The target, a RidA family protein from Myxococcia: MQTQYDDWHIAPGLLVGDTLYCSGQIGIGPDGSLSSDPATQFAQAFETVGKILEAAGGGFEDIVEISSFHIDLLDHMETFTKTRAHYIQKPYPAETAVGVAELGIPGALVEIKATAVLQGSQE

The starting binder, a nanobody (VHH) of 113 residues: DVQLQASGGGSVQAGGSLRLSCVASQNLSGFWGIGWYRQVPGSQRERVALIFMGQEGYAGSVEGRFTISRDNAKNSIYLQMNNLKPEDSAVYYCRAAFDDDYWGQGTQVTVSS

Predicted starting complex, target first:
């Protein structure tokens, strides 16, 4: 994450008041590699969103909006839906999922962008 | 495993100041979220001040009165609390987060009228 911030001039997340804007996350694992298995990529993308949320003092339950951008969405929809269910529980956020022609890293199958509202926003 | 030691709490009259310190057992430069939370009995912990990926943020109730800072050479984070009010009375906890959450043991701040 430090390298992304310094080299690409993109923060992994930005907290404005109680609203957290997560940058889009792809499924790069802890070892810096991108799995050829779609389920593994999808899970790793959600794991990284979770780390950003935790660093700001929140969790997945604070997400109010999630957008996902996919390579070959229709081929992977069932796998993505199953993976997403492990992370996103009731109450569900607003959601968009769309297919795109390419993502910014070769081999990436999904990029996930979330917006969260952390506790304490109404005080 | 990171251990955090909070200190600097105490009793002070309204309008006064306190400076809280939190010393970590290791370098904090790799942590994405470093900050201070507070809790009164019977309530959830609330975020007071946070350095999140280099950006400072404050709860509205303390903005302009509290200042968070860090000293990476001393593995420390600080909370300067000015113009204290009775409603600022709470146990203050420091927090450092990256993959896991690490919390200090807390330090009591009591502001009397």
């Amino acid at each position: 994450m430090q390298t992304q911030y310094d080299d690409w001039h993109i923060a992994p997340g930005l907290l404005v008041g109680d609203t957290l804007y997560c940058s889009g996350q792809i499924g790069i694992g802890p070892d810096g590699s991108l799995s050829s298995d779609p389920a593994t990529q999808f899970a790793q993308a959600f794991e990284t969103v979770g780390k950003i949320l935790e660093a700001a003092g929140g969790g997945f339950e604070d997400i109010v909006e999630i957008s996902s951008f996919h390579i070959d969405l229709l081929d992977h929809m069932e796998t993505f839906t199953k993976t997403r269910a492990h992370y996103i529980q009731k109450p569900y956020p607003a959601e968009t999922a769309v297919g795109v022609a390419e993502l910014g890293i070769p081999g990436a199958l999904v990029e996930i962008k979330a917006t969260a509202v952390l506790q304490g926003s109404q005080e | 495993d990171v251990q955090l030691q909070a200190s600097g709490g105490g009793s002070v009259q309204a309008g006064g100041s306190l400076r809280l310190s939190c010393v970590a057992s290791q370098n904090l430069s790799g942590f994405w979220g470093i900050g201070w939370y507070r809790q009164v009995p019977g309530s959830q912990r609330e975020r007071v001040a946070l350095i999140f990926m280099g950006q400072e943020g404050y709860a509205g109730s303390v903005e302009g009165r509290f200042t968070i800072s860090r000293d990476n050479a001393k593995n420390s984070i600080y909370l300067q609390m000015n113009n204290l009010k009775p409603e600022d009375s709470a146990v203050y906890y420091c927090r450092a987060a990256f993959d896991d959450d690490y919390w200090g043991q807390g330090t009591q701040v009591t502001v009397s009228s």

The site combines a target helix, running through Lys51, Ile52, Glu54, Ala55 and Ala56, with a largely nonpolar strand from Gly13 to Val16. Loop residues, including Met1, Pro12, Gly17, Asp18 and Gly57, border them. Numbering is sequential along each chain and follows no antibody scheme. All structures and binding effects here are computed, not measured, and may be mistaken.

## Met53 to Phe

The binder is altered by Met53 to Phe in CDR2, starting from a design that cannot be placed reliably on the target. Its predicted grip is thereby tightened, and the edit is carried forward. The ring rests against the target's Pro12, Gly13 and Ile52, a nonpolar patch that probably suits a broad, rigid side chain.

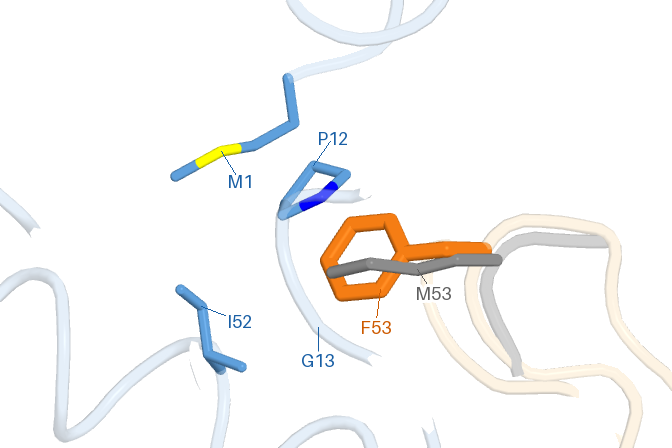
Met53 to Phe, with the old side chain in gray, the new one in orange, and target Met1, Pro12, Gly13 and Ile52 in blue. Only one of the repeated predictions is pictured each time, with dashes for its possible hydrogen bonds; the description keeps to bonds found in a majority of the models.

## Leu50 to Trp

Leu50 to Trp enlarges a CDR2 residue that lies against the target's Ala56. The predicted consequence for complex formation is a loss, so Leu50 stays. Trp meets the target's Leu15 instead, and the binder's Asp101 comes close to the target's Glu54. The bulky ring may shift the binder and push these negative charges together.

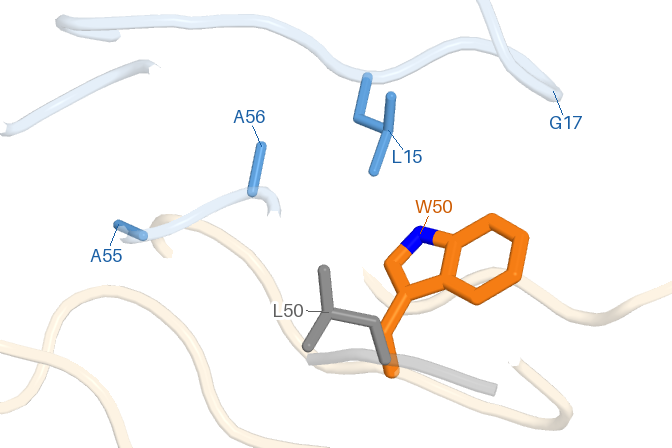
Leu50 to Trp, with target Leu15, Gly17, Ala55 and Ala56.

## Leu50 to Phe

Leu50 to Phe puts a smaller aromatic ring at the same contact with the target's Ala56. The variant's computed affinity, set against the best design so far, comes out far behind, and Leu50 is kept. No dependable binding arrangement emerges, so contacts cannot explain the drop. Both results suggest that this position accommodates rings poorly.

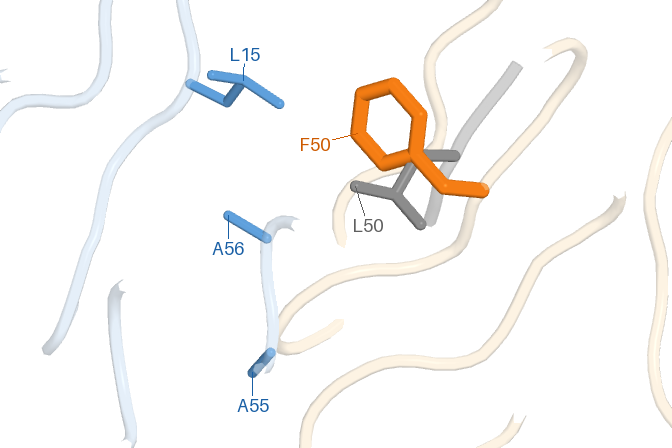
Leu50 to Phe, with target Leu15, Ala55 and Ala56.

## Asp101 to Ala

Asp101 to Ala removes a CDR3 charge that has no lasting contact with the target. One would expect this variant to bind much more tightly than the best design so far, which it replaces.

Ala101 sits against the target's Glu54. The binder's Arg95 gains a salt bridge to that glutamate while losing a hydrogen bond to the target's Ala55 backbone, and the binder's Asp99 reaches the target's Lys51. Removing the acid likely relieves repulsion and lets CDR3 settle onto the helix.

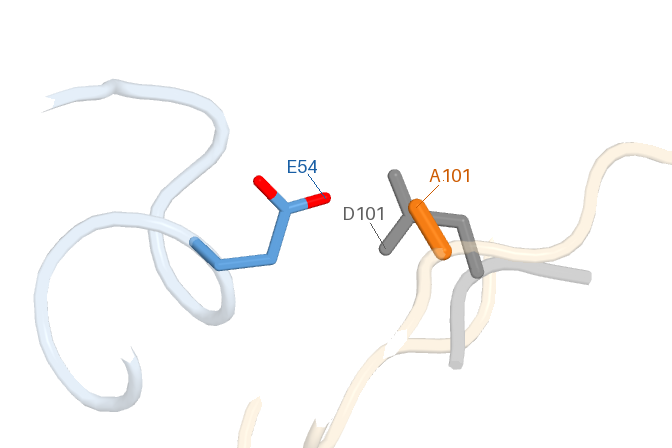
Asp101 to Ala, with target Glu54.

## Phe53 to Asp

Phe53 to Asp replaces a ring that now touches the target's Met1, Pro12, Gly13 and Ile52. Modelled engagement of the target wanes, and Phe53 stays. Asp retains only Pro12. Neighboring contacts rearrange, with the binder's Gln55 hydrogen bonding to the target's Gly13 backbone, but this apparently cannot offset a short, charged group on a nonpolar patch.

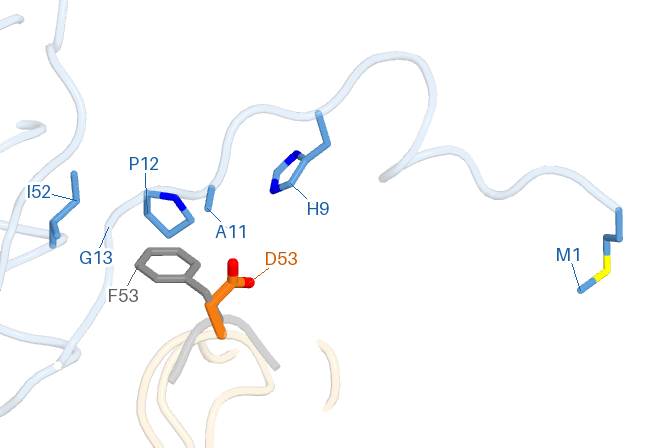
Phe53 to Asp, with target Met1, His9, Ala11, Pro12, Gly13 and Ile52.

## Arg95 to Asn

Arg95 to Asn alters the CDR3 residue that holds the target's Glu54 by a salt bridge and a backbone hydrogen bond. The predicted grip is loosened, so Arg95 remains. Asn, neutral and probably too short, finds no stable partner. The binder's Tyr37 gains a hydrogen bond to the target's Gly57 backbone, but its Asp99 leaves the target's Lys51.

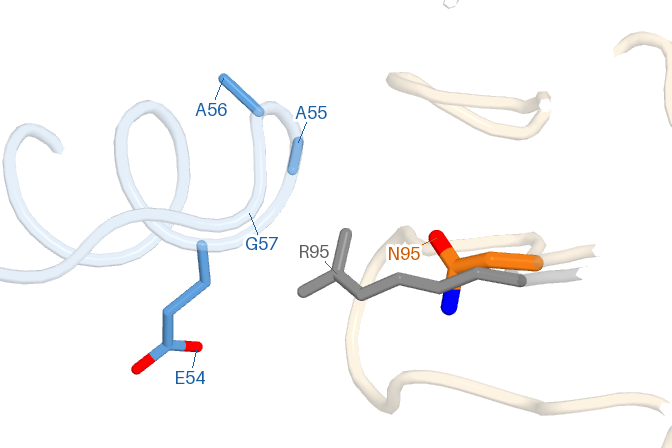
Arg95 to Asn, with target Glu54, Ala55, Ala56 and Gly57.

## Arg95 to Leu

Arg95 to Leu swaps the same partner of the target's Glu54 for a nonpolar side chain. For complex formation the computed result is a loss, and the edit is dropped. Leu only grazes the end of the helix. The binder's Tyr37 and Ala97 gain contacts while its Trp32, Phe52 and Asp99 lose some, a reshuffle that seems unable to replace the charge pair.

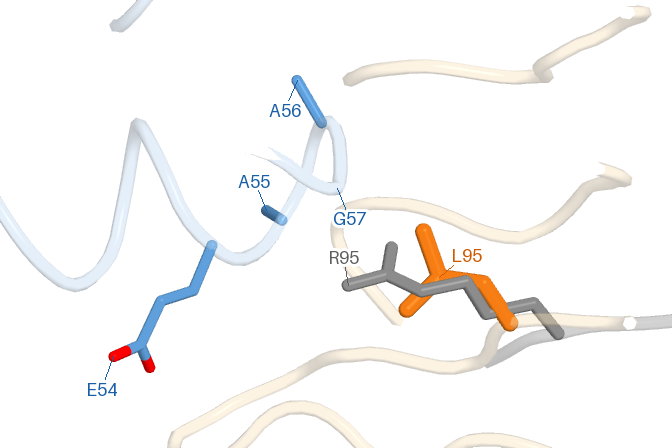
Arg95 to Leu, with the target stretch from Glu54 to Gly57.

## Phe53 to Tyr

Phe53 to Tyr adds a hydroxyl to the ring covering the target's Met1, Pro12, Gly13 and Ile52. Predicted affinity comes out behind the best design so far, which keeps Phe. Tyr trades the target's Gly13 for Ala55, and the binder's Trp32 loses the target's Met1, Lys51 and Ile52. The hydroxyl may reposition the ring at the tryptophan's expense.

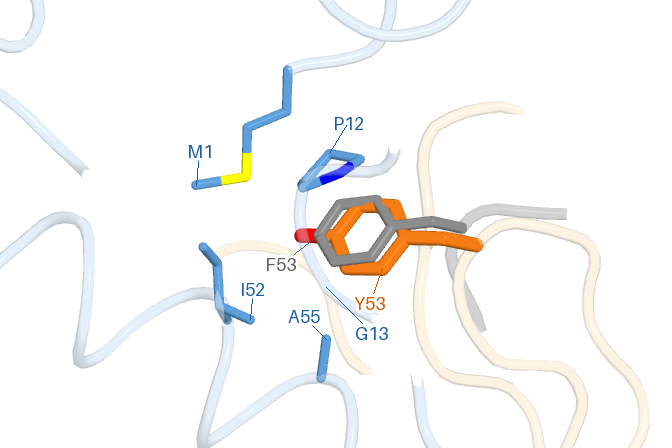
Phe53 to Tyr, with target Met1, Pro12, Gly13, Ile52 and Ala55.

## Asp100 to Glu

Asp100 to Glu lengthens a CDR3 acid that has no consistent target partner. One would expect the variant to bind about as tightly as the best design so far, which stays unchanged. Glu merely brushes the target's Glu54, probably too lightly for the like charges to matter.

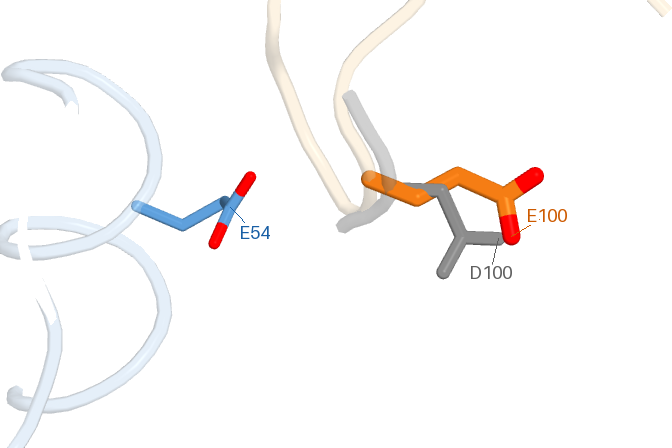
Asp100 to Glu, with target Glu54.

## Phe53 to Leu

Phe53 to Leu keeps a nonpolar residue where the ring meets the target's Met1, Pro12, Gly13 and Ile52. Predicted engagement weakens, and Phe53 is retained. Leu reaches only Pro12 and Gly13, although the binder's Phe52 picks up the target's Ile52. Hydrophobicity alone seems insufficient without the ring's span.

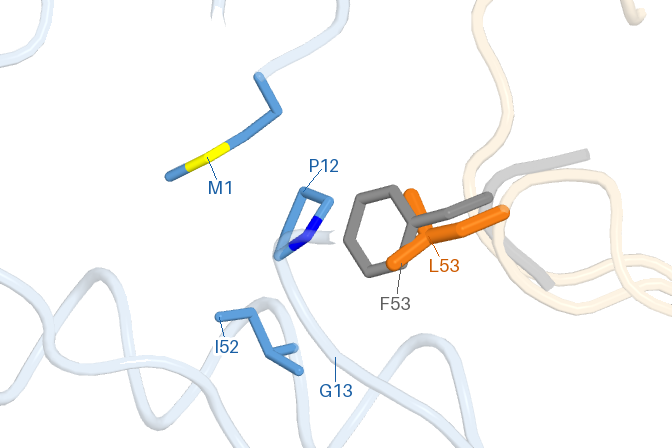
Phe53 to Leu, with target Met1, Pro12, Gly13 and Ile52.

## Asp100 to Lys

Asp100 to Lys reverses the charge of a binder residue with no firm target contact. The modelled grip is kept about as it was, and Asp100 stays. Lys only skims the target's Glu54, and the binder's Asp99 loses the target's Lys51. Since either charge fares similarly, position 100 probably lies at the margin of the interface.

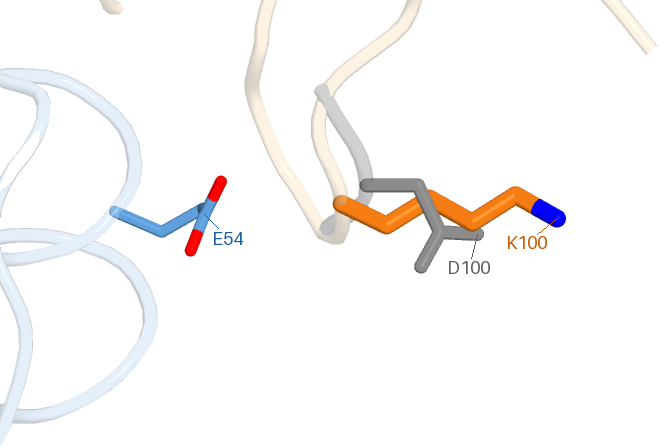
Asp100 to Lys, with target Glu54.

## Gly57 to Asn

Gly57 to Asn adds a side chain in the binder's CDR2, where glycine makes no sustained target contact. The predicted consequence for complex formation is a gain, making this the best design so far. Asn lies against the target's Leu15 and hydrogen bonds to its Gly17 backbone. It likely adds an anchor beside the strand while leaving existing contacts intact.

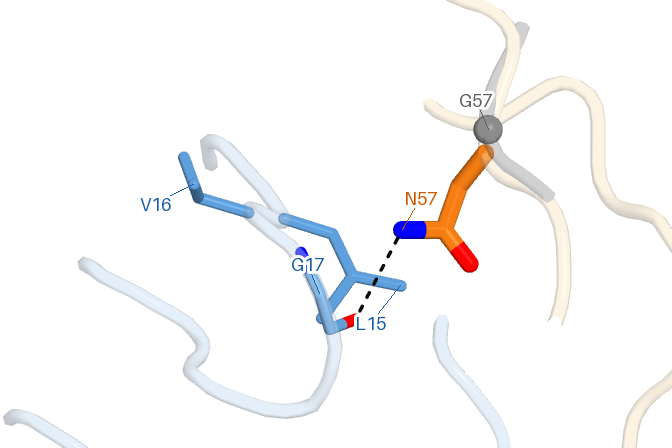
Binder Gly57 to Asn, with target Leu15, Val16 and Gly17.

## Arg95 to Tyr

Arg95 to Tyr replaces the residue that engages both the side chain and backbone of the target's Glu54. Computed affinity falls behind the best design so far, so Arg95 stays. Tyr preserves the backbone hydrogen bond and touches the target's Gly57, but forms no salt bridge.

Every replacement tried here loses that bridge, suggesting that the positive charge matters. Each also separates the binder's Asp99 from the target's Lys51, which may contribute.

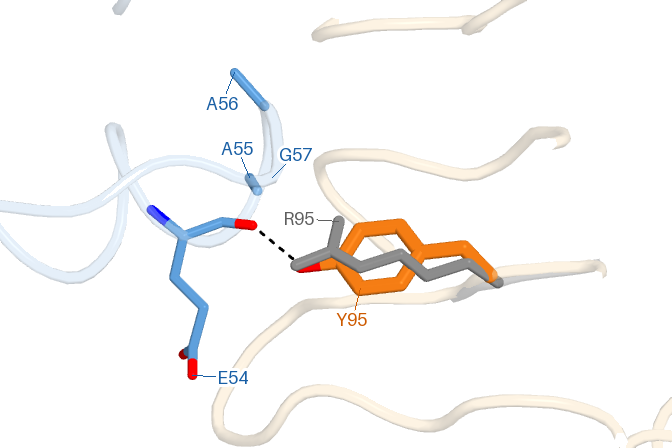
Arg95 to Tyr, with target Glu54, Ala55, Ala56 and Gly57.

## Asp99 to Leu

Asp99 to Leu changes the CDR3 residue resting against the target's Lys51. One would expect weaker binding than with the best design so far, and Asp99 is kept. Leu still touches Lys51, so the contacts do not explain the difference. Lost attraction between acid and lysine is one possibility.

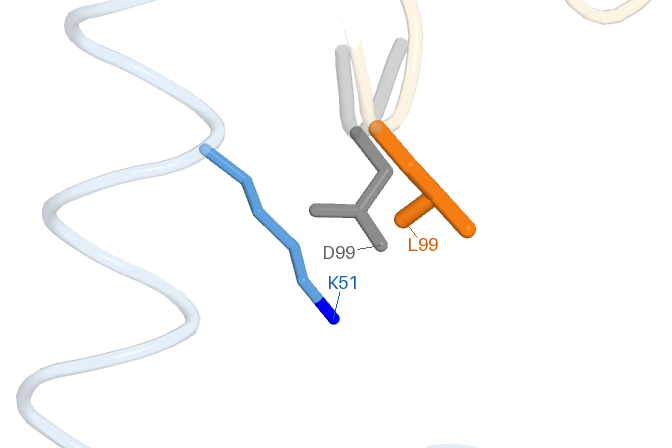
Asp99 to Leu, with target Lys51.

## Asp100 to Glu, with Asn57 present

Asp100 to Glu recurs in the binder that now carries Asn57, where Asp100 still lacks a regular target partner. Predicted engagement persists essentially unchanged, and the edit is not adopted. Glu again makes only glancing contact with the target's Glu54, consistent with a peripheral position.

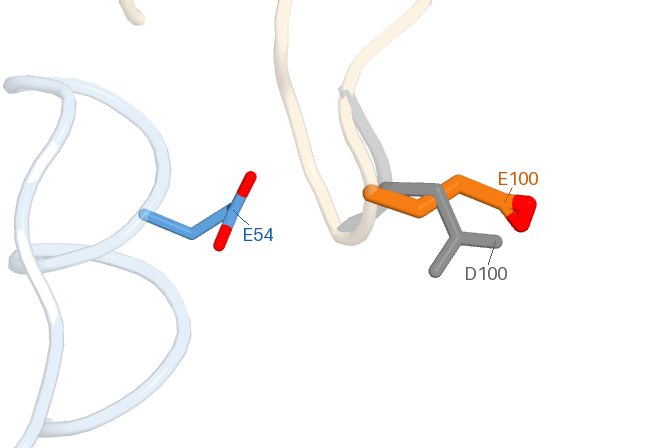
Asp100 to Glu, shown beside target Glu54.

## Asn57 to Met

Asn57 to Met alters the binder residue that touches the target's Leu15 and hydrogen bonds to its Gly17 backbone. The predicted grip is greatly loosened, so Asn57 stays. Met keeps the Leu15 contact but lacks the hydrogen bond. The binder's Arg47 also loses its bond to Gly17, and its Phe53 leaves the target's Gly13. The longer, nonpolar chain may disturb the fit along the strand.

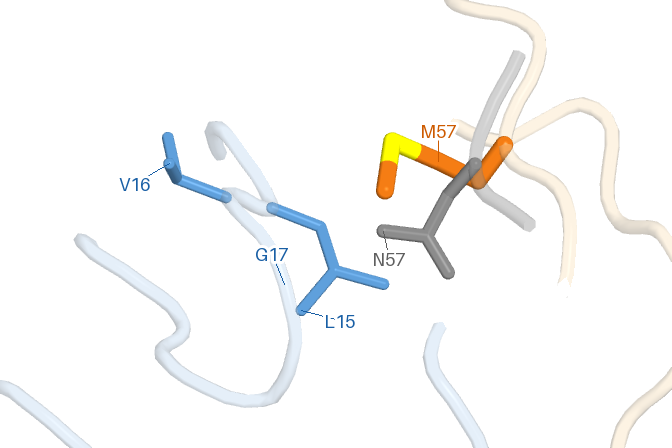
Asn57 to Met, with target Leu15, Val16 and Gly17.

## Phe53 to Thr

Phe53 to Thr puts a small, branched residue in place of the ring spanning the target's Met1, Pro12, Gly13 and Ile52. The computed effect on complex formation is a loss, and Phe53 remains. Thr touches only Pro12, probably leaving too much of the patch uncovered.

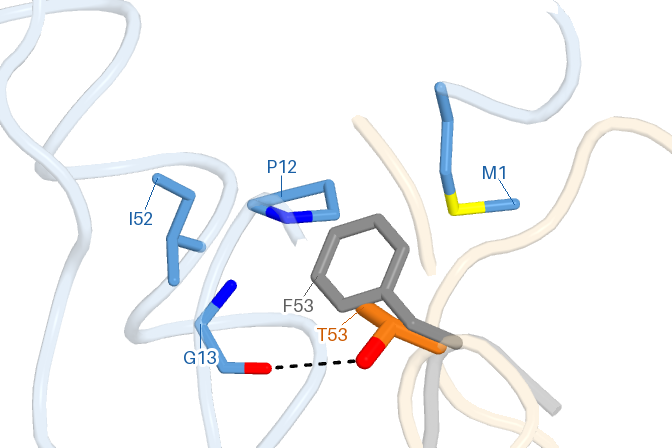
Phe53 to Thr, with target Met1, Pro12, Gly13 and Ile52.

## The resulting design and the target's preferences

The overall best design combines Met53 to Phe, Gly57 to Asn and Asp101 to Ala. It is predicted to bind far better than the start, with a confidently modelled interface.

Its sequence: DVQLQASGGGSVQAGGSLRLSCVASQNLSGFWGIGWYRQVPGSQRERVALIFFGQENYAGSVEGRFTISRDNAKNSIYLQMNNLKPEDSAVYYCRAAFDDAYWGQGTQVTVSS

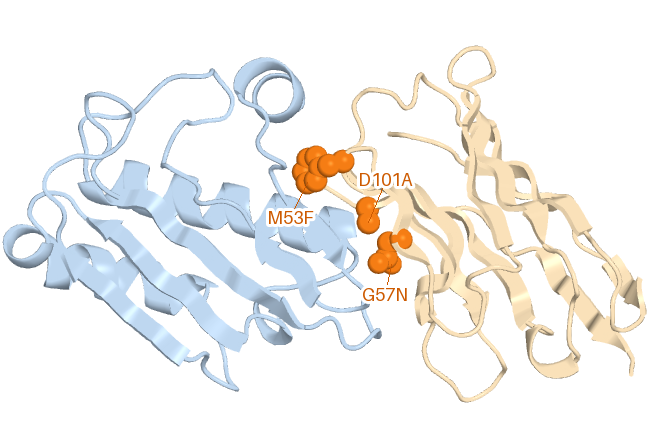
The whole final complex, with the target in pale blue, the binder in pale orange, and side chains that differ from the start as orange spheres.

The predictions favor a nonpolar center with polar anchors on either side. Binder position 53 does best with Phe over the target's Met1, Pro12, Gly13 and Ile52, and position 50 with Leu against the target's Ala56. The binder's Trp32 covers part of the helix, and its Phe52 bridges helix and strand, though neither is tested by an edit.

On one side, the predictions favor Asn at binder position 57, bonded to the target's Gly17 backbone. The binder's framework Arg47, also untested, shares that partner and forms a salt bridge with the target's Asp18. On the other side, they favor the binder's positive Arg95 and small, neutral Ala101 at the target's Glu54, and its acidic Asp99 beside the target's Lys51. Binder position 100 tolerates either charge.

The choices to avoid in the binder, on these predictions, are aromatic rings at 50, smaller or more polar replacements for Phe53, Met at 57, uncharged residues at 95, Leu at 99 and an acid at 101.